# A nanobody on the acidic, helical surface of CutA

The surface this nanobody covers is built mostly from helices of the divalent-cation tolerance protein CutA, from Halobacteria. It is rich in aspartate and glutamate, with a nonpolar patch of leucine and methionine among the charges.

Target sequence: MSPIAVSIGVPDEDDARELSRTLVEERIAAGTRTTSGLSHYRWAGSVHERTYWTVTAFTTSDQLDLLYELVDGMHDDDLPGITYTEIDASEAYLDWIDDGTGRDGD

Starting nanobody: QVQLVESGGGLVQAEGSLRLSCLVSGDVFLLNDVGWYRQAPGKQREFVARIFREDIRMYADSVRGRFTISKDNSKKTLYLQMGSLQPEDTAVYYCRLKDGGTYWGQGTQVTVSS

Folding the sequences together gives this model.
């Protein structure tokens, strides 16, 4: 399974906090970072502006299906803002990600 | 046809307890993604608690430590044990099921008096 960073957009701070906590507590991610910022996006023919929250999760690719299902249940967006990138890092950091995610041997 | 029916709401004094139930009927095999939401007058519906994949439990910060979500798959029933109730917990409580689609109950009123 590949090491990845997953970016998860949510519309409010409470959802971001609970998502961040749950991902680590349930070993869906080894760690998370939460930020907020101004967002512009086109939707339904218009450009929208809002403050948006991003949870970045450091995990492995075998956790993606579970993560999508978890996020889908948190809010009713038709198109949840989830993207991911394969990452490289020091061997120790990659080991930390592996140790903190999933049930080993999966 | 899937239906969700909440029960157990009512009037309770502050610091009191209530247990809500949600009976799920229809063509549902397991309660894999179920939760409770609430809506106070003039406010948006807000998340309260959720069970996902049998044993992943999530809680809103405002209820963590006071409320406990649980379920019984054999009875197709979702529960919310509410303790240390405060007036700000006053709301209509809805259960929700995600099973191919999203299903909501009609709601049960919880009123917490001081």
């Amino acid at each position: 399974m590949s090491p990845i960073a997953v970016s998860i957009g949510v519309p409010d701070e409470d959802d971001a906090r609970e998502l961040s906590r749950t991902l680590v507590e349930e070993r869906i991610a080894a760690g998370t970072r939460t930020t907020s910022g101004l967002s512009h996006y086109r939707w339904a023919g218009s450009v929208h502006e809002r403050t948006y929250w991003t949870v970045t999760a450091f995990t492995t690719s075998d956790q993606l299906d579970l993560l999508y299902e978890l996020v889908d249940g948190m809010h009713d967006d038709d198109l949840p803002g989830i993207t991911y990138t394969e990452i490289d890092a020091s061997e120790a950091y990659l080991d930390w990600i592996d140790d903190g995610t999933g049930r080993d041997g999966d | 046809q899937v239906q969700l029916v909440e029960s157990g709401g009512g009037l309770v004094q502050a610091e009191g307890s209530l247990r809500l139930s949600c009976l799920v009927s229809g063509d549902v095999f397991l309660l894999n993604d179920v939760g409770w939401y609430r809506q106070a007058p003039g406010k948006q519906r807000e998340f309260v608690a959720r069970i996902f994949r049998e044993d992943i439990r999530m809680y809103a910060d405002s209820v963590r430590g006071r409320f406990t979500i649980s379920k019984d798959n054999s009875k197709k029933t979702l529960y919310l044990q509410m303790g240390s109730l405060q007036p700000e917990d006053t709301a209509v409580y809805y259960c929700r099921l995600k099973d191919g689609g999203t299903y909501w109950g009609q709601g049960t009123q919880v009123t917490v008096s001081s």

Residues are numbered sequentially along each chain, not by an antibody scheme, and all mutations are in the binder. Every structure and change in binding described here comes from a computer model, and none has been measured.

At the start, the binder's CDR2 loop covers the nonpolar patch, with Arg50, Phe52 and Met58 all touching target Leu70. Around it, binder arginines and a lysine pair with target carboxylates: Arg53 with Glu69, Arg64 with Glu18, Arg96 with Asp76 and Lys98 with Asp72. Each variant is built on the best design so far and compared with it.

## CDR2 and the helix bearing target Leu70

Phe52→Val, Tyr59→Lys and Lys98→Asn leave predicted binding about the same, so the starting design stays. The smaller valine keeps target Leu70 but no longer reaches Leu66 or Glu69. Asn98 replaces the salt bridge to target Asp72 with a hydrogen bond, while binder Arg96 gains a salt bridge there, perhaps compensating. Position 59 still bonds to target Glu18 through its backbone, which a lysine can do just as well.

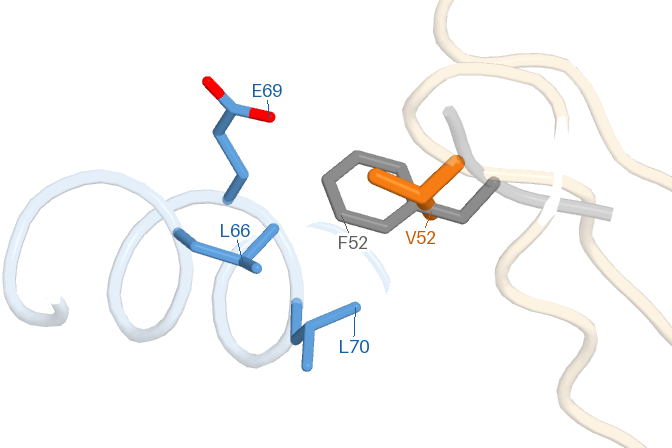
Phe52→Val beside target Leu66, Glu69 and Leu70, with the old side chain gray, the new one orange and target residues blue. Each close-up shows one of several predicted models, with close polar atoms joined by dashes; the description keeps to bonds found in a majority of the models.

Phe52→Tyr, Glu54→Tyr and Arg57→Lys give a large predicted loss. Of these CDR2 positions, only 52 has steady target contacts beforehand. The model cannot place the variant reliably, so there are no new contacts to explain the result.

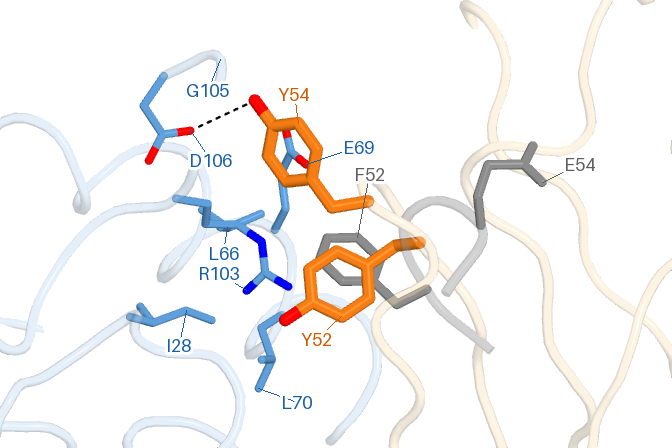
Phe52→Tyr and Glu54→Tyr, with target residues including Leu66, Glu69, Leu70 and Arg103.

With Arg50→Leu, Phe52→Glu and Arg53→Lys, the nanobody is predicted to bind far more weakly, and its placement is uncertain. Leucine cannot make Arg50's hydrogen bonds to the backbone of target Glu69 and Leu70. Glu52 would also put a negative charge against leucines and beside target Glu69, probably a poor match.

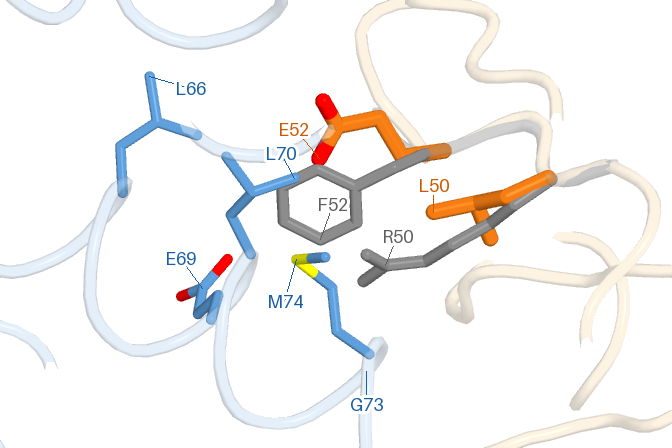
Phe52→Glu and Arg50→Leu laid onto the earlier pose, near target Leu66, Glu69, Leu70, Gly73 and Met74.

## The binder's loops and the acidic rim

Asn32→Asp in CDR1, Arg57→Lys in CDR2 and Gly100→Glu in CDR3 are predicted to destabilize the complex. Neither new acid holds a target contact, Lys57 only grazes target Glu18, Thr22 and Glu26, and binder Lys98 slips off target Gly73. Added negative charge may be unwelcome near so acidic a surface, even without direct contact.

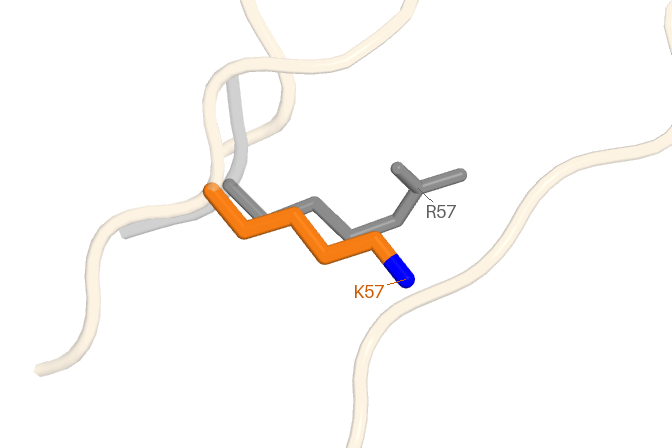
Arg57→Lys, with no target residue near enough to draw.

A large predicted loss follows Arg50→Lys, Arg53→Pro and Tyr59→Thr, with no dependable model of the complex. Lysine keeps the charge at 50 but offers fewer hydrogen-bond donors. Proline cannot form the salt bridge to target Glu69 and may distort CDR2.

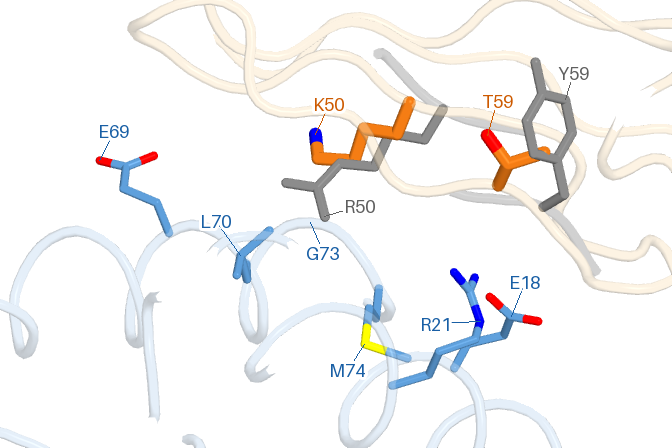
Arg50→Lys and Tyr59→Thr, with target Glu18, Arg21, Glu69, Leu70, Gly73 and Met74.

Val34→Met, Phe52→Tyr and Thr102→Asp are predicted to weaken binding greatly, and no clear binding mode emerges. Positions 34 and 102, in CDR1 and CDR3, start without steady target contacts. Tyr52 has now appeared in two large losses, but each time with other mutations, so its own effect is unknown.

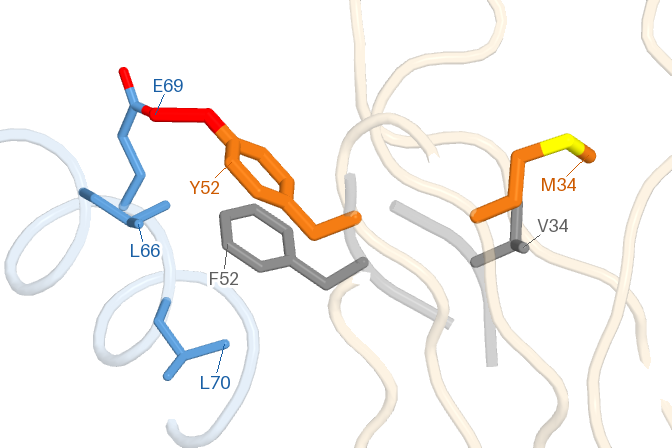
Phe52→Tyr and Val34→Met, with target Leu66, Glu69 and Leu70.

Arg53→Lys, Ile56→Met and Lys98→His also bring a large predicted loss and an unsettled complex. All three positions face target acids: Glu69, Glu26 and Asp72, respectively. Histidine is mostly neutral and would probably give up the salt bridge, but so did Asn98 without a net cost, so this alone is a thin explanation.

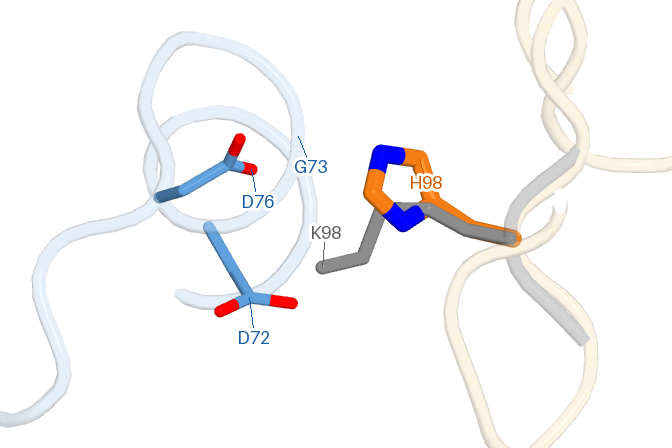
Lys98→His laid onto the earlier pose, near target Asp72, Gly73 and Asp76.

## The patch around target Gly73 and Met74

Arg50→Asn, Phe52→Val and Met58→Asn are predicted to destabilize the complex severely, leaving its geometry in doubt. All three side chains that lay on target Leu70 become smaller. Val52 was tolerated earlier, which points toward the asparagines or the combined loss of packing.

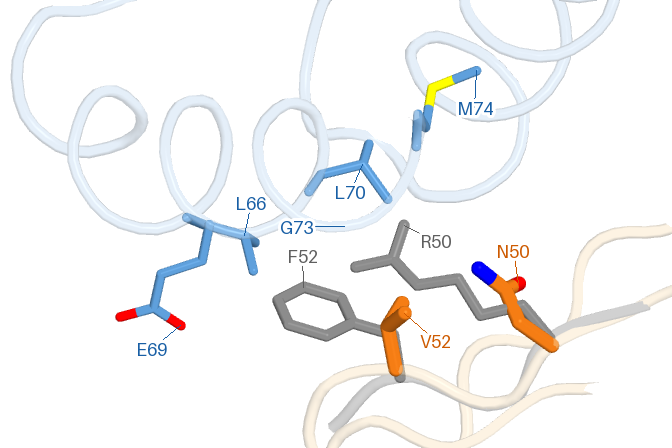
Arg50→Asn and Phe52→Val laid onto the earlier pose, near target Leu66, Glu69, Leu70, Gly73 and Met74.

For Arg50→Asn, Met58→Leu and Tyr59→Gly, the predicted loss is again large and the placement unreliable. Asparagine may be too short to reach the target helix as arginine does. Branched leucine may fit differently between target Thr22 and Met74, and glycine could loosen the backbone that bonds to target Glu18.

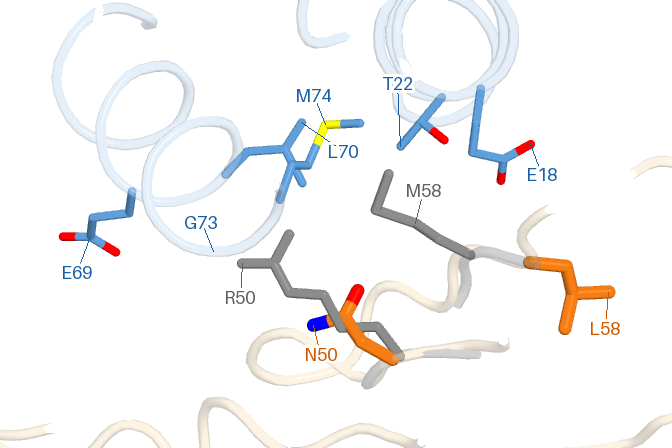
Arg50→Asn and Met58→Leu laid onto the earlier pose, near target Glu18, Thr22, Leu70, Gly73 and Met74.

Val28→Ile, Asp55→Gly and Asp99→His, one in each CDR, are predicted to make binding weaker. None of the original residues holds a target contact, and the variant cannot be positioned with confidence, so the cause is unclear. Two acids are removed here, so net charge alone does not account for the predictions.

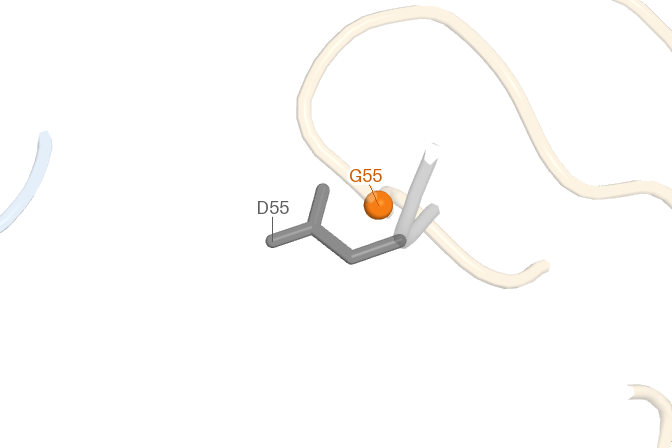
Asp55→Gly, with no target residue close enough to show.

Asp33→Asn, Arg50→Tyr and Phe52→Tyr give a predicted gain, and this becomes the best design so far. Tyr50 gives up arginine's backbone hydrogen bonds and rests on target Gly73, where the lack of a side chain leaves room for a flat ring. Tyr52 keeps the packing on target Leu66, Glu69 and Leu70, and Asn33 removes a negative charge at the edge of the site. Binder Phe47 now reaches target Met74 and Ile56 reaches Leu70. This broader nonpolar contact may outweigh the salt bridges lost by binder Arg53 and Asp61.

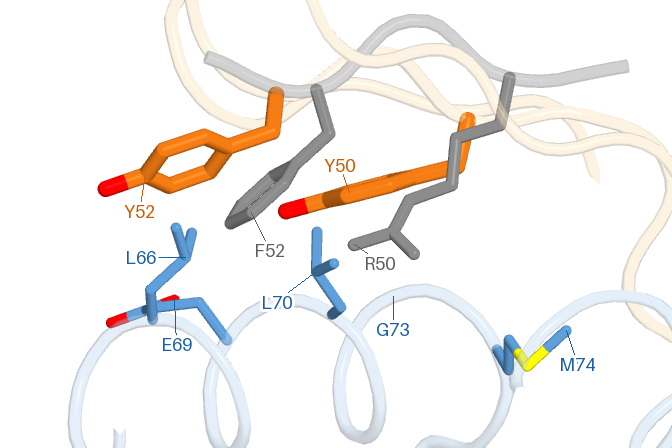
Arg50→Tyr and Phe52→Tyr, with target Leu66, Glu69, Leu70, Gly73 and Met74.

Tyr50→Arg, Tyr52→Phe and Asp99→Asn are predicted to bind far more weakly. Arg50 bonds to the backbone of target Gly73, and Arg53 regains Glu69. However, the Phe47 and Ile56 contacts just gained disappear, as does a hydrogen bond from binder Tyr37 to target Gly73. Since Asn33 is still present, the tyrosines probably mattered in the earlier gain, though the change at 99 clouds the comparison.

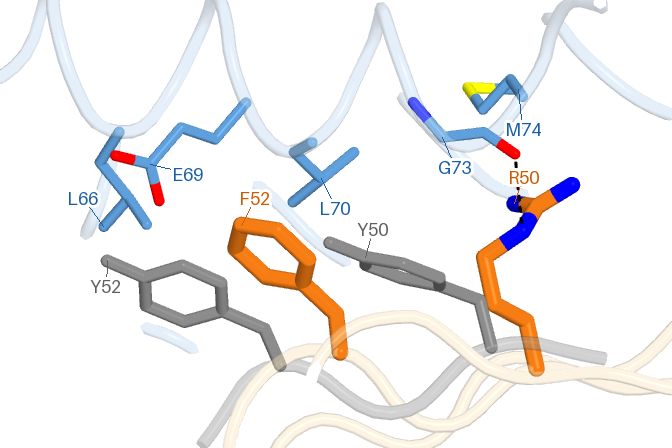
Tyr52→Phe and Tyr50→Arg, with target Leu66, Glu69, Leu70, Gly73 and Met74.

## From target Thr22 across to Asp76

Tyr50→Leu, Met58→Tyr and Arg96→Tyr produce a large predicted loss, with no trustworthy structure. The ring over target Gly73 is gone, and a bulky one arrives where methionine lay between target Thr22 and Met74. Neutral Tyr96 also cannot keep the salt bridges to target Asp72 and Asp76. Any of these could contribute.

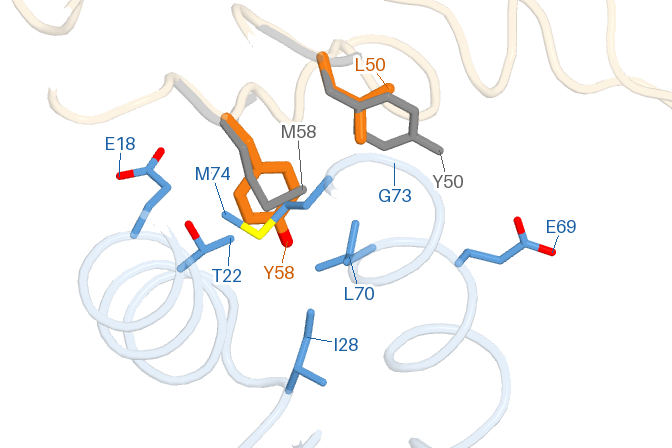
Met58→Tyr and Tyr50→Leu laid onto the earlier pose, near target Glu18, Thr22, Leu70, Gly73 and Met74.

Val34→Ile, Met58→Thr and Asp99→Arg are predicted to stabilize the complex greatly, and all three are carried forward. The shorter Thr58 lets go of target Leu70 but keeps Glu18, Thr22 and Met74. Framework Tyr37 gains hydrogen bonds to the backbone of target His75 and Asp76, while Tyr52 leaves target Leu66, suggesting that the binder settles a little differently. Neither Ile34 nor Arg99 holds a target contact, although the charge reversal may help at a distance. The credit belongs to the set.

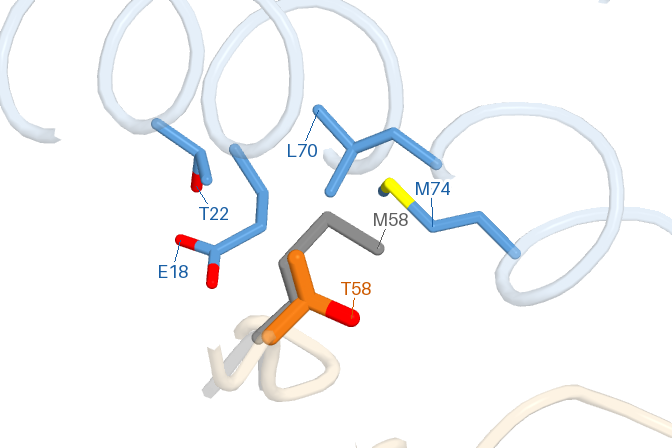
Met58→Thr, with target Glu18, Thr22, Leu70 and Met74.

From this new design, Tyr50→His, Arg53→Ile and Thr102→Ala lead to a large predicted loss and an ill-defined complex. Histidine offers target Gly73 a smaller, more polar ring. Isoleucine cannot maintain the salt bridge that Arg53 makes with target Glu69 in the best design so far. Thr102 only brushed target Asp76, so it seems a less likely cause.

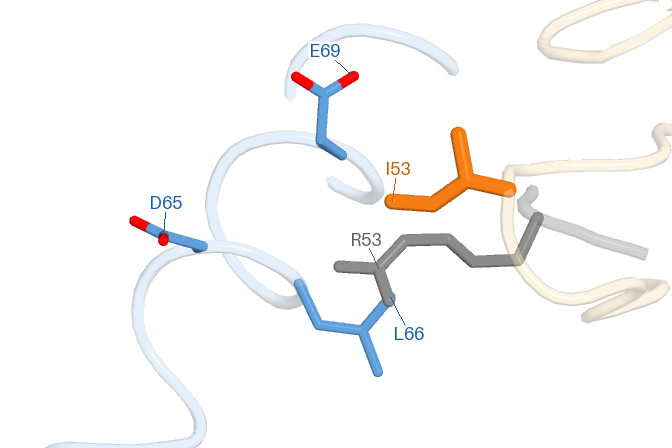
Arg53→Ile, with target Asp65, Leu66 and Glu69.

Tyr50→Trp, Tyr52→Ile and Tyr59→Leu are predicted to weaken binding sharply. Trp50 still covers target Gly73. Ile52 lies against target Leu66, Glu69 and Leu70, but loses Tyr52's contact with Gly73 and its hydrogen bond to the Leu70 backbone. Leu59 no longer bonds to target Glu18. New hydrogen bonds from binder Thr58 and Tyr37 apparently do not make up the difference.

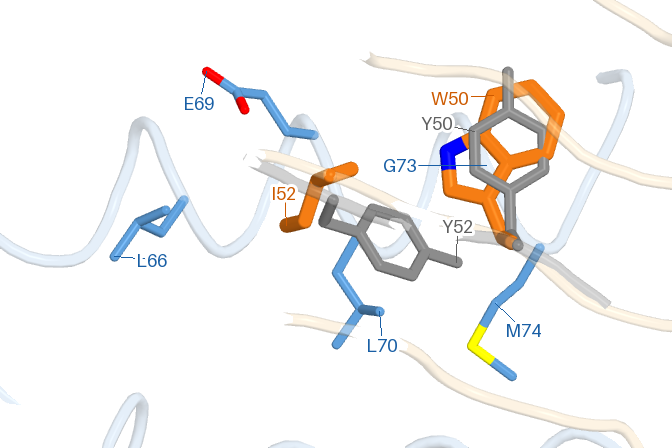
Tyr52→Ile and Tyr50→Trp, with target Leu66, Glu69, Leu70, Gly73 and Met74.

Tyr52→Phe, Thr58→Met and Arg99→Asn result in a predicted loss. Phe52 packs as tyrosine did but lacks the hydroxyl, and the bond to the backbone of target Leu70 vanishes. Met58 regains target Leu70, while binder Lys98 packs less against target Asp72. The missing hydrogen bond and positive charge are plausible causes, and the added packing does not rescue the variant.

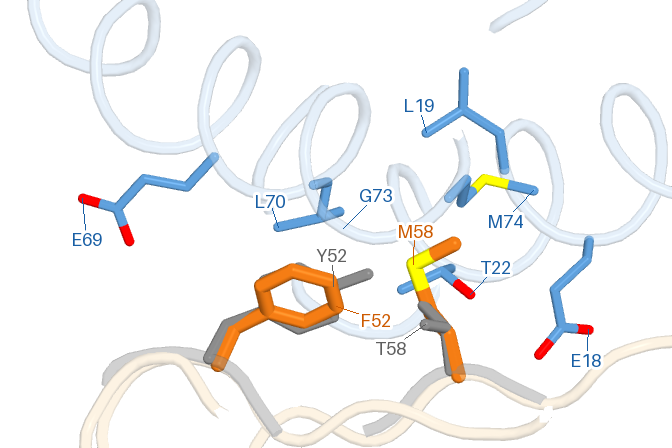
Thr58→Met and Tyr52→Phe, with target Glu18, Thr22, Glu69, Leu70, Gly73 and Met74.

With Asn33→Val, Ile56→Glu and Thr58→Ser, predicted binding is far weaker and the model finds no convincing arrangement. Asn33 only skimmed target Glu69, but Ile56 lay against target Glu26, Leu66 and Arg103. A glutamate there might be repelled by Glu26, despite the nearby arginine. Serine also lacks the methyl group that threonine can use for packing.

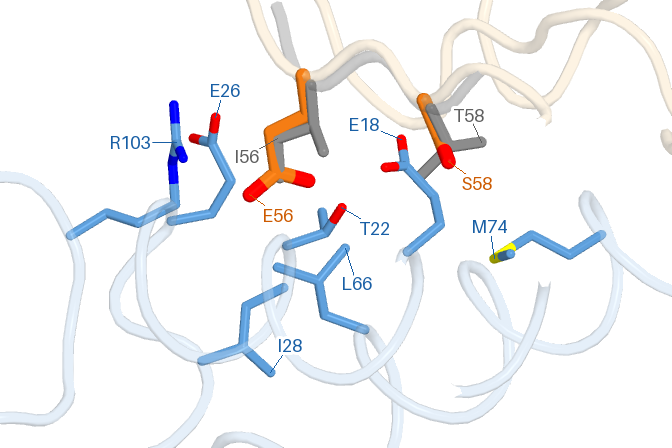
Ile56→Glu and Thr58→Ser laid onto the earlier pose, near target Glu18, Thr22, Glu26, Leu66, Met74 and Arg103.

## The whole interface

The best design overall carries Asp33→Asn, Val34→Ile, Arg50→Tyr, Phe52→Tyr, Met58→Thr and Asp99→Arg. It is predicted to bind far more tightly than the starting nanobody, with a confidently modelled interface.

Final sequence: QVQLVESGGGLVQAEGSLRLSCLVSGDVFLLNNIGWYRQAPGKQREFVAYIYREDIRTYADSVRGRFTISKDNSKKTLYLQMGSLQPEDTAVYYCRLKRGGTYWGQGTQVTVSS

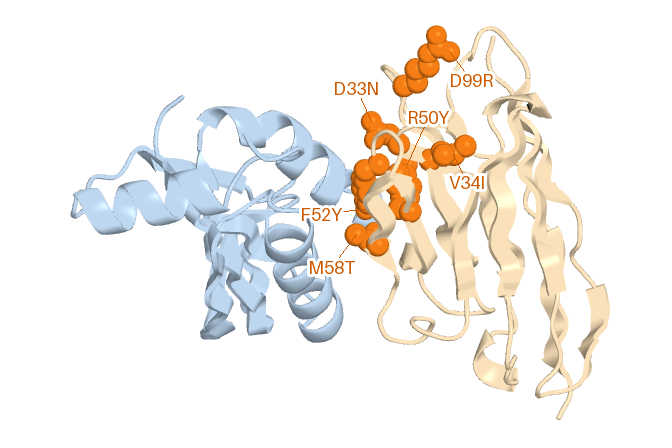
The final complex, with the target pale blue, the binder pale orange and the side chains that differ from the start as orange spheres.

Because mutations came in groups, preferences at single positions are inferences. At the center, the predictions favor tyrosines at binder positions 50 and 52 together, one covering target Gly73 and the other packing on Leu70 and bonding to its backbone. They favor compact threonine at 58, against target Thr22 and Met74, with nonpolar Ile56 and Phe47 alongside. Framework Tyr37, never mutated, supplies hydrogen bonds to the target backbone at Gly73, His75 and Asp76.

At the rim, the favored design keeps long, positive side chains: binder Arg53 for target Glu69, Arg64 for Glu18, and Arg96 and Lys98 for Asp72 and Asp76. It also replaces the acids at binder positions 33 and 99. The predictions argue against adding acids to the binding loops, replacing either central tyrosine, or shrinking several side chains over the nonpolar patch at once.